Engineer: The target is a putative limonene-1,2-epoxide hydrolase from Frankia.

Target sequence: MSDKHELLVSQFLDRLVERDYDAAASYVAADARYHVSAWQPAVVGRPAIRAEFDRQAALYSAFQYELVTVASTDTVVFTERLDSLTMGGRSVVLHWCGVFTFDADGLISVIRDYYDIKELEQALAPA

Starting minibinder: SLEDRPLTKEEQDEVVEIIFEYPDAVSALMNYQLSGDEDIVDYVVDIIRPNFKGSPDMKKQLKSYVKYLFPR

Folding the sequences together gives this model.
């Protein structure tokens, strides 16, 4: 369990909510790996991760999150969330699991996100 | 004359808006990220073009931007 790491994850996510991507990138290690979807190859390195935030910002004009459950080991934080995303002027809420691994310097070394694409498809369906 | 210029920010925003009006397009593009099937990207570009206010000659730039938004 690591209360410090749990706080750092919340701070990182808050920078994404604020769309302060330079600040968000400072939370990750220089050689961090970011699996945008858990089954996909990682985006590798802080500069590439910073560019990935730009790609996501092109897709989502707003991001908010609610922590449902947070648990940690000494080096890993598990977050169960409700993530709110605005896409093309439409807002949806998705169930999300983000897993964050920390290195010895207290920087995020791995991010891995899990979500259900069918939930997104259903949320975008016409009313 | 063909327009070889990149999309403007406003045009990029329009592409995103159009894609998210078509839930089948979003799902198809996520399948493209797994399969690499270029026919999926072409299908989505064909959805975008009739709704796109930019030049009709920008099919290449539209395809490139869609692949940027949904990389393999």
């Amino acid at each position: 369990m690591s209360d410090k790491h749990e706080l750092l994850v919340s701070q990182f996510l808050d920078r994404l909510v604020e769309r302060d991507y330079d600040a968000a990138a400072s939370y990750v290690a220089a050689d961090a790996r970011y699996h945008v979807s858990a089954w996909q190859p990682a985006v590798v390195g802080r500069p590439a991760i910073r560019a990935e935030f730009d790609r996501q910002a092109a897709l989502y004009s707003a991001f908010q999150y609610e922590l449902v459950t947070v648990a940690s080991t000494d080096t890993v934080v598990f977050t169960e969330r409700l993530d709110s995303l605005t896409m093309g002027g439409r807002s949806v809420v998705l169930h999300w699991c983000g897993v964050f691994t920390f290195d010895a310097d207290g920087l995020i070394s791995v991010i891995r996100d899990y979500y259900d694409i069918k939930e997104l498809e259903q949320a975008l369906a016409p009313a | 004359s063909l327009e070889d210029r990149p999309l403007t920010k406003e045009e990029q925003d329009e592409v995103v808006e159009i894609i998210f009006e078509y839930p089948d397009a979003v799902s198809a593009l996520m399948n493209y990220q797994l399969s690499g099937d270029e026919d999926i990207v072409d299908y989505v570009v064909d959805i975008i073009r009739p709704n796109f206010k930019g030049s009709p000659d920008m099919k290449k730039q539209l395809k490139s931007y869609v692949k940027y938004l949904f990389p393999r």

All structures and binding outcomes here are computed, and none has been measured.

The first mutant is E17A+F20G+Q33K+L69F. The binder's Phe20, in helix 1, rests against target Leu59, Met87, Gly88 and Leu124. Its Leu69, in helix 4, meets target Leu59 and makes a backbone hydrogen bond to Arg55, while its Glu17 and Gln33 graze target Gly88 and Gln40, respectively. Is this worth pursuing?

Analyst: No, it is predicted to bind far worse, with no reliable bound arrangement. Glycine removes a large hydrophobic ring and can loosen a helix, so F20G is the likeliest cause, though it isn't isolated.

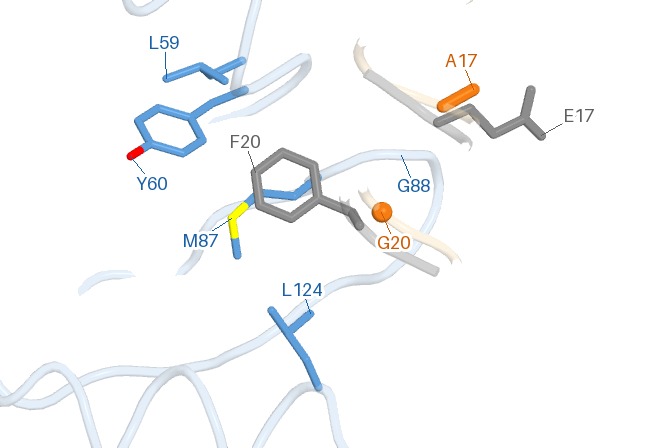
F20G and E17A overlaid on the reference pose, with old side chains gray, new ones orange, and target residues including Leu59, Met87 and Leu124 blue. Here and below, any dashes link polar atoms that lie close in one sampled model; some don't hold up in repeat predictions, and the text doesn't count them.

Engineer: Binder Val16, in helix 1, lightly touches target Ala58, Leu59 and Gly88. Is V16A tighter or looser than the reference, still the starting design?

Analyst: Looser, in the prediction. Ala16 settles against target Ala58, and binder Gln12, Asp24 and Leu34 gain contacts. However, Phe20 loses target Leu124, and binder Tyr68 loses its hydrogen bond to target Arg55. The smaller side chain may let the binder shift unfavorably.

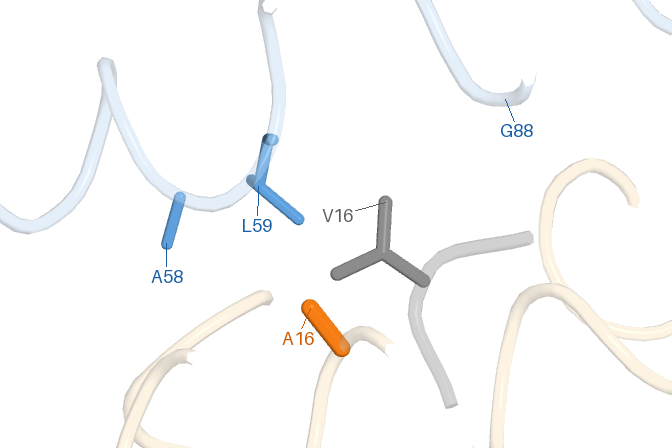
V16A beside target Ala58, Leu59 and Gly88.

Engineer: Binder Met30, in helix 2, lies against target Ile117 and Leu120. Does M30L improve binding?

Analyst: No, predicted binding declines sharply, and the binder cannot be placed with confidence. Leucine is also hydrophobic, so shape probably matters: methionine's flexible, unbranched chain may fit where a branched one cannot.

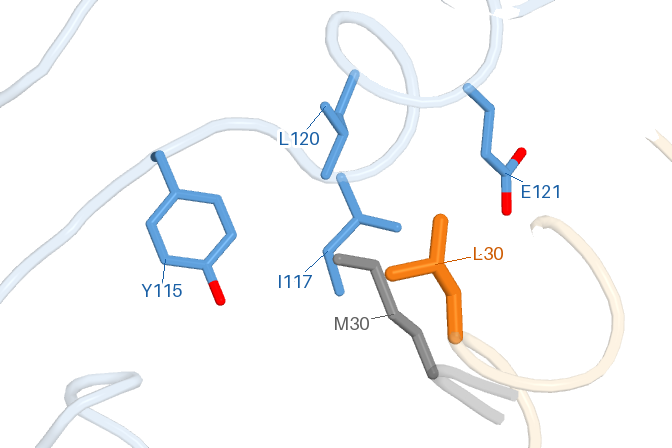
M30L with target Ile117, Leu120 and Glu121.

Engineer: F20Y+P23S+M30L+Y68R changes binder Phe20 and Met30 again, plus Pro23, which contacts target Leu124, and Tyr68, which leans on target Arg55 and hydrogen-bonds to its backbone. Is it worth taking further?

Analyst: No, it is expected to bind much worse, and no dependable pose emerges. M30L could explain that alone, so the other mutations can't be judged.

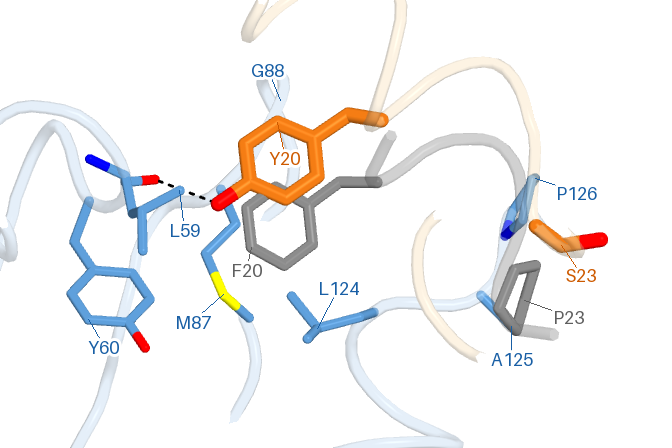
F20Y and P23S near target Leu59, Met87 and Leu124.

Engineer: F20K+L69M replaces binder residues that both touch target Leu59. Tighter or looser?

Analyst: Far looser, as modelled, with no clear docking position. Lysine plausibly puts a charge into the hydrophobic patch that Phe20 covers, although L69M may contribute.

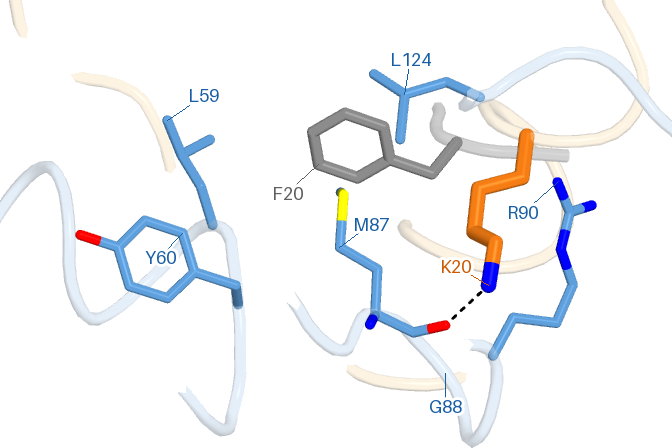
F20K among target Leu59, Met87, Arg90 and Leu124.

Engineer: M30F+L69M alters the binder's contacts with target Ile117, Leu120 and Leu59 but keeps them nonpolar. Does binding improve?

Analyst: No, computed binding falls steeply, leaving no trustworthy contacts to inspect. A rigid ring may be too bulky at position 30, or methionine may fit poorly at 69.

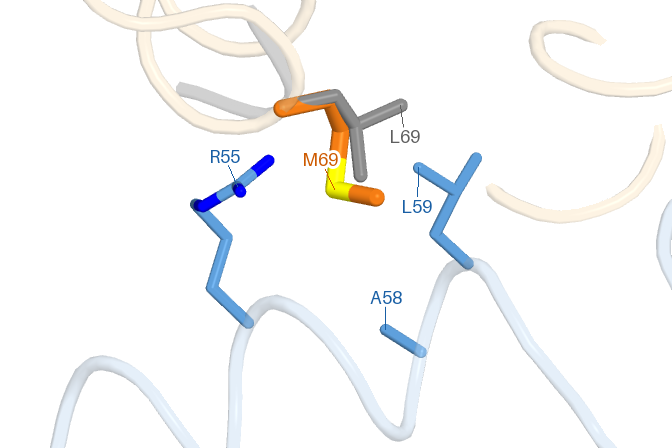
L69M beside target Arg55, Ala58 and Leu59.

Engineer: V16A+F70L pairs the earlier alanine mutation with one at Phe70, a binder loop residue resting on target Leu59. Is it worth pursuing?

Analyst: No, predicted binding is far worse, and the pose is uncertain. V16A alone does less harm, which suggests that the aromatic ring at 70 matters, at least alongside Ala16.

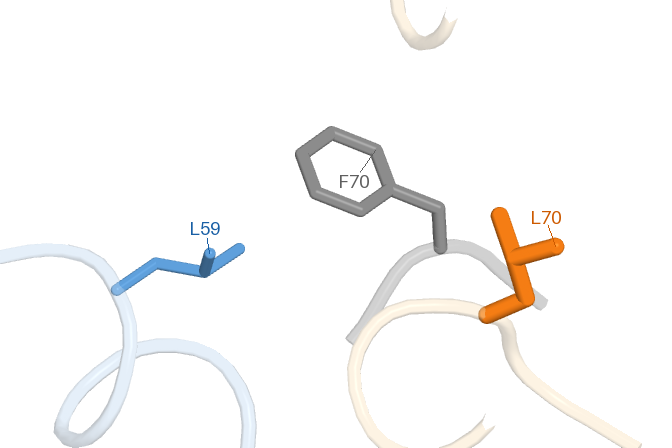
F70L overlaid on the reference pose beside target Leu59.

Engineer: In binder helix 4, Tyr68 and Leu69 hold target Arg55, and Leu69 also meets target Leu59. Is Y68F+L69N tighter or looser?

Analyst: Much looser, by prediction, without a convincing complex. Phenylalanine lacks tyrosine's hydrogen-bonding hydroxyl, and asparagine offers a polar amide to a nonpolar neighbor. Either could be responsible.

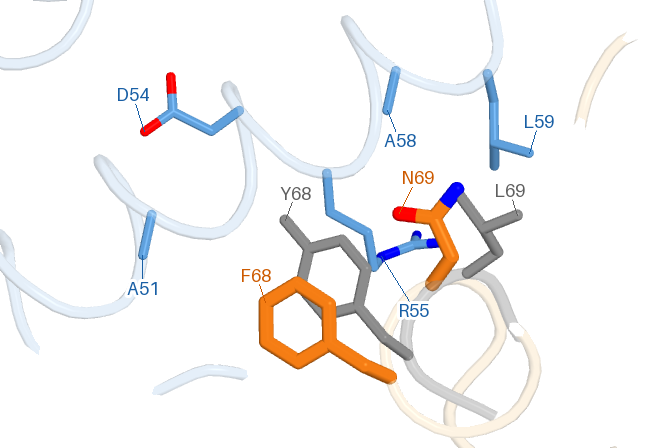
Y68F and L69N overlaid on the reference pose near target Asp54, Arg55 and Leu59.

Engineer: V16T+E17Y+F70V+P71I changes the binder's glancing helix 1 contacts and its loop, where Phe70 meets target Leu59 and Pro71 meets target Arg55. Is binding improved?

Analyst: No, it is expected to decline greatly, and no pose is credible. Losing the ring and proline's rigidity may disrupt the loop's fit, but the effects can't be separated.

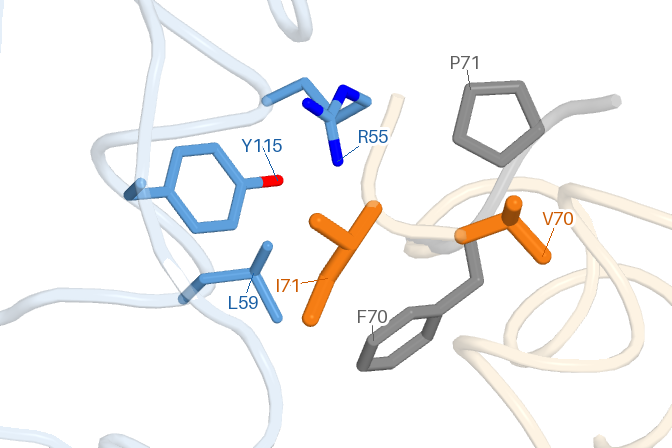
F70V and P71I overlaid on the reference pose with target Arg55, Leu59 and Tyr115.

Engineer: Binder Ser35, in helix 2, and Met58, in a loop, make no consistent target contact. Is S35T+M58L worth pursuing?

Analyst: Yes, it is predicted to bind better and becomes the reference. Neither new residue steadily touches the target, so contacts don't explain the gain. An effect on the binder's own fold is possible.

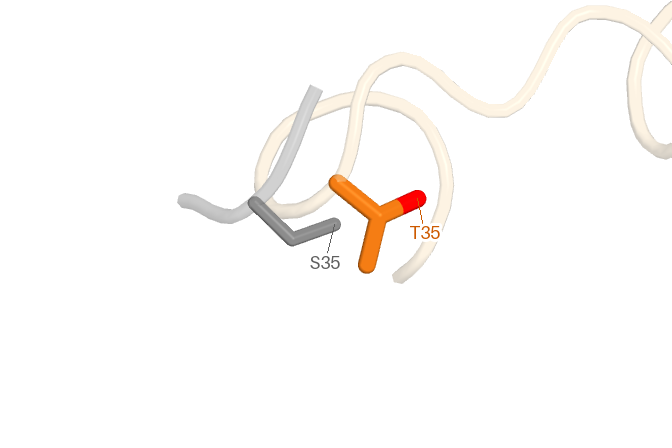
S35T, with no target residue close enough to draw.

Engineer: E21S+L34F+I40L+S64E changes a residue in each binder helix, none in steady contact with the target. Tighter or looser than the new reference?

Analyst: Tighter, as computed, and all four carry forward. Phe34 now lies against target Trp39, while the others still lack steady contacts. Pairing aromatic rings could help, but this mutant doesn't single out L34F.

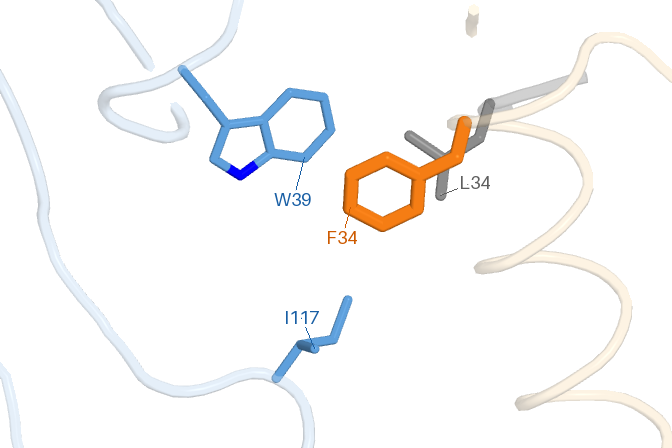
L34F with target Trp39 and Ile117.

Engineer: Binder Asp13, in helix 1, has no steady target partner, and Ser27, in helix 2, brushes target Glu121. Does D13E+S27R improve binding?

Analyst: No, predicted binding is on a par, so the reference stays. Arg27 forms a salt bridge with target Glu121, but binder Met30 loses the contact it has with that glutamate in the reference. The gain and loss may cancel.

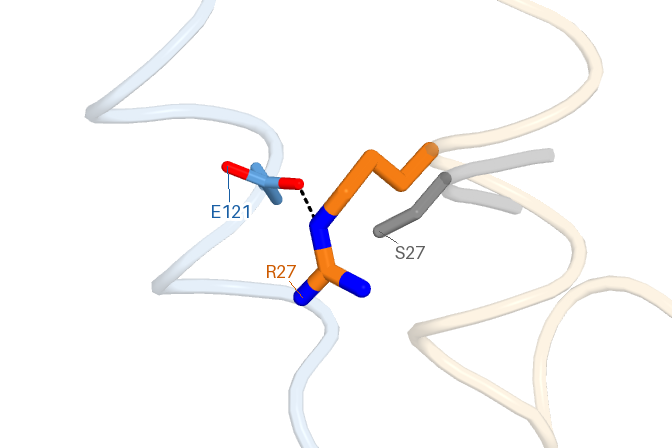
S27R beside target Glu121.

Engineer: Binder Val44, in helix 3, has no lasting contact with the target. Is V44A worth pursuing?

Analyst: Yes, modelled binding is better, making this the reference. Ala44 stays off the interface, but binder Ser27 gains a hydrogen bond to target Glu121, Val26 reaches target Ala125, and Phe34 reaches target Ile117. Meanwhile, binder Phe20 and Pro23 lose target Gly88 and Pro126, respectively. A smaller side chain in helix 3 may let helix 2 seat better.

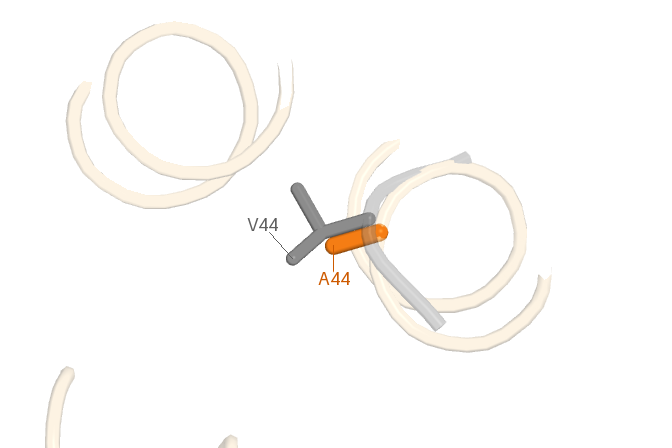
V44A, with no target residue near enough to show.

Engineer: In binder helix 2, Pro23 now rests on target Ala125, and Phe34 on target Trp39 and Ile117. Is P23I+F34Y tighter or looser?

Analyst: Far looser, the prediction says, with no reliable placement. Branched isoleucine may crowd its site, or tyrosine's hydroxyl may sit badly among hydrophobic neighbors.

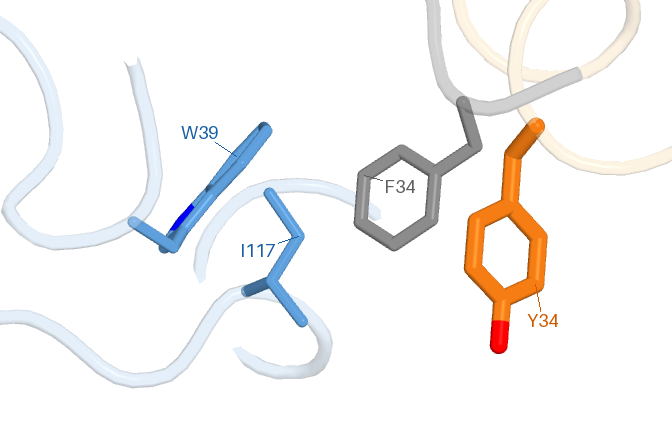
F34Y overlaid on the reference pose near target Trp39 and Ile117.

Engineer: F34W+R72M enlarges that same ring and replaces the binder's terminal Arg72, which skims target Gln40. Does binding improve?

Analyst: No, computed binding is about level, and the reference stands. Trp34 keeps target Trp39 but loses Ile117, and Met72 still only skims Gln40. Extra bulk at 34 seems to offer little.

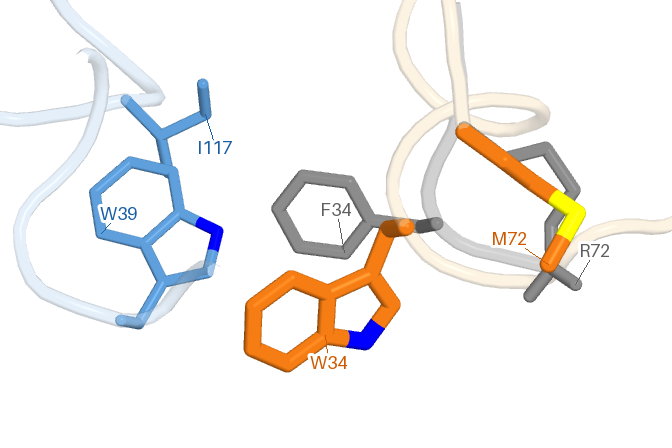
F34W and R72M, with target Trp39 and Ile117.

Engineer: P23K+F34L replaces the binder proline beside target Ala125, and swaps the ring touching target Trp39 and Ile117 for the original leucine. Is it worth pursuing?

Analyst: Yes, it is predicted to bind better and becomes the reference. Lys23 keeps target Ala125, while Leu34 keeps target Ile117 and gives up Trp39, so that aromatic pairing appears dispensable. The contacts don't explain the gain, and neither mutation can take sole credit.

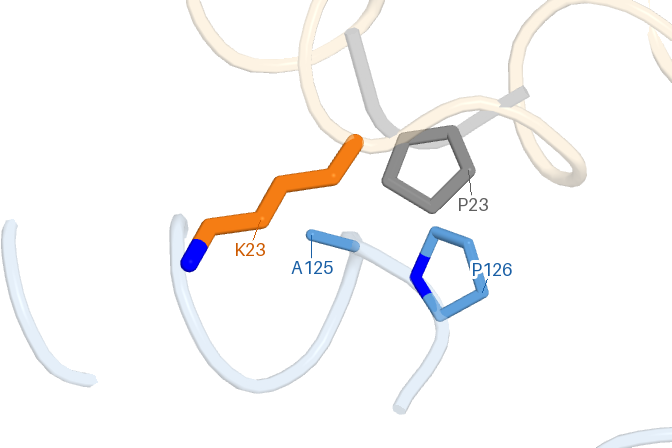
P23K beside target Ala125 and Pro126.

Engineer: Which design is best overall?

Analyst: That last mutant, which carries E21S+P23K+S35T+I40L+V44A+M58L+S64E. It has a confidently modelled interface and is predicted to bind far better than the start.

Final sequence: SLEDRPLTKEEQDEVVEIIFSYKDAVSALMNYQLTGDEDLVDYAVDIIRPNFKGSPDLKKQLKEYVKYLFPR

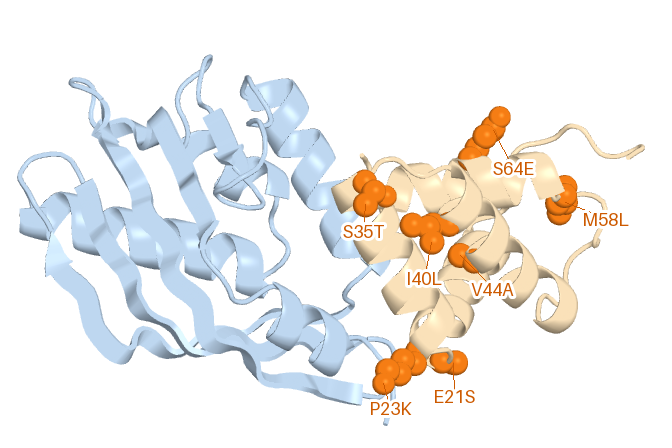
The final complex, with the target pale blue, the binder pale orange, and side chains that differ from the start as orange spheres.

Engineer: What does this target want from a binder?

Analyst: The predictions favor closely fitted hydrophobic contacts: binder Phe20 against target Leu59, Met87 and Leu124, Val16 beside target Leu59, Val26 on target Leu124 and Ala125, and flexible Met30 against target Leu120 and Glu121. They also favor keeping binder Tyr68, Leu69, Phe70 and Pro71 around target Arg55 and Leu59, with hydrogen bonds from Tyr68 and the Leu69 backbone.

Elsewhere on the binder, serine at 27 suffices for target Glu121, leucine at 34 for target Ile117, and lysine at 23 is accepted beside target Ala125. The predictions argue against alanine at 16 and leucine at 30 and, from combined mutations only, against replacing Phe20 or residues 68 to 71. They favor preserving those contacts while adjusting positions around and away from them, as with the smaller alanine at 44.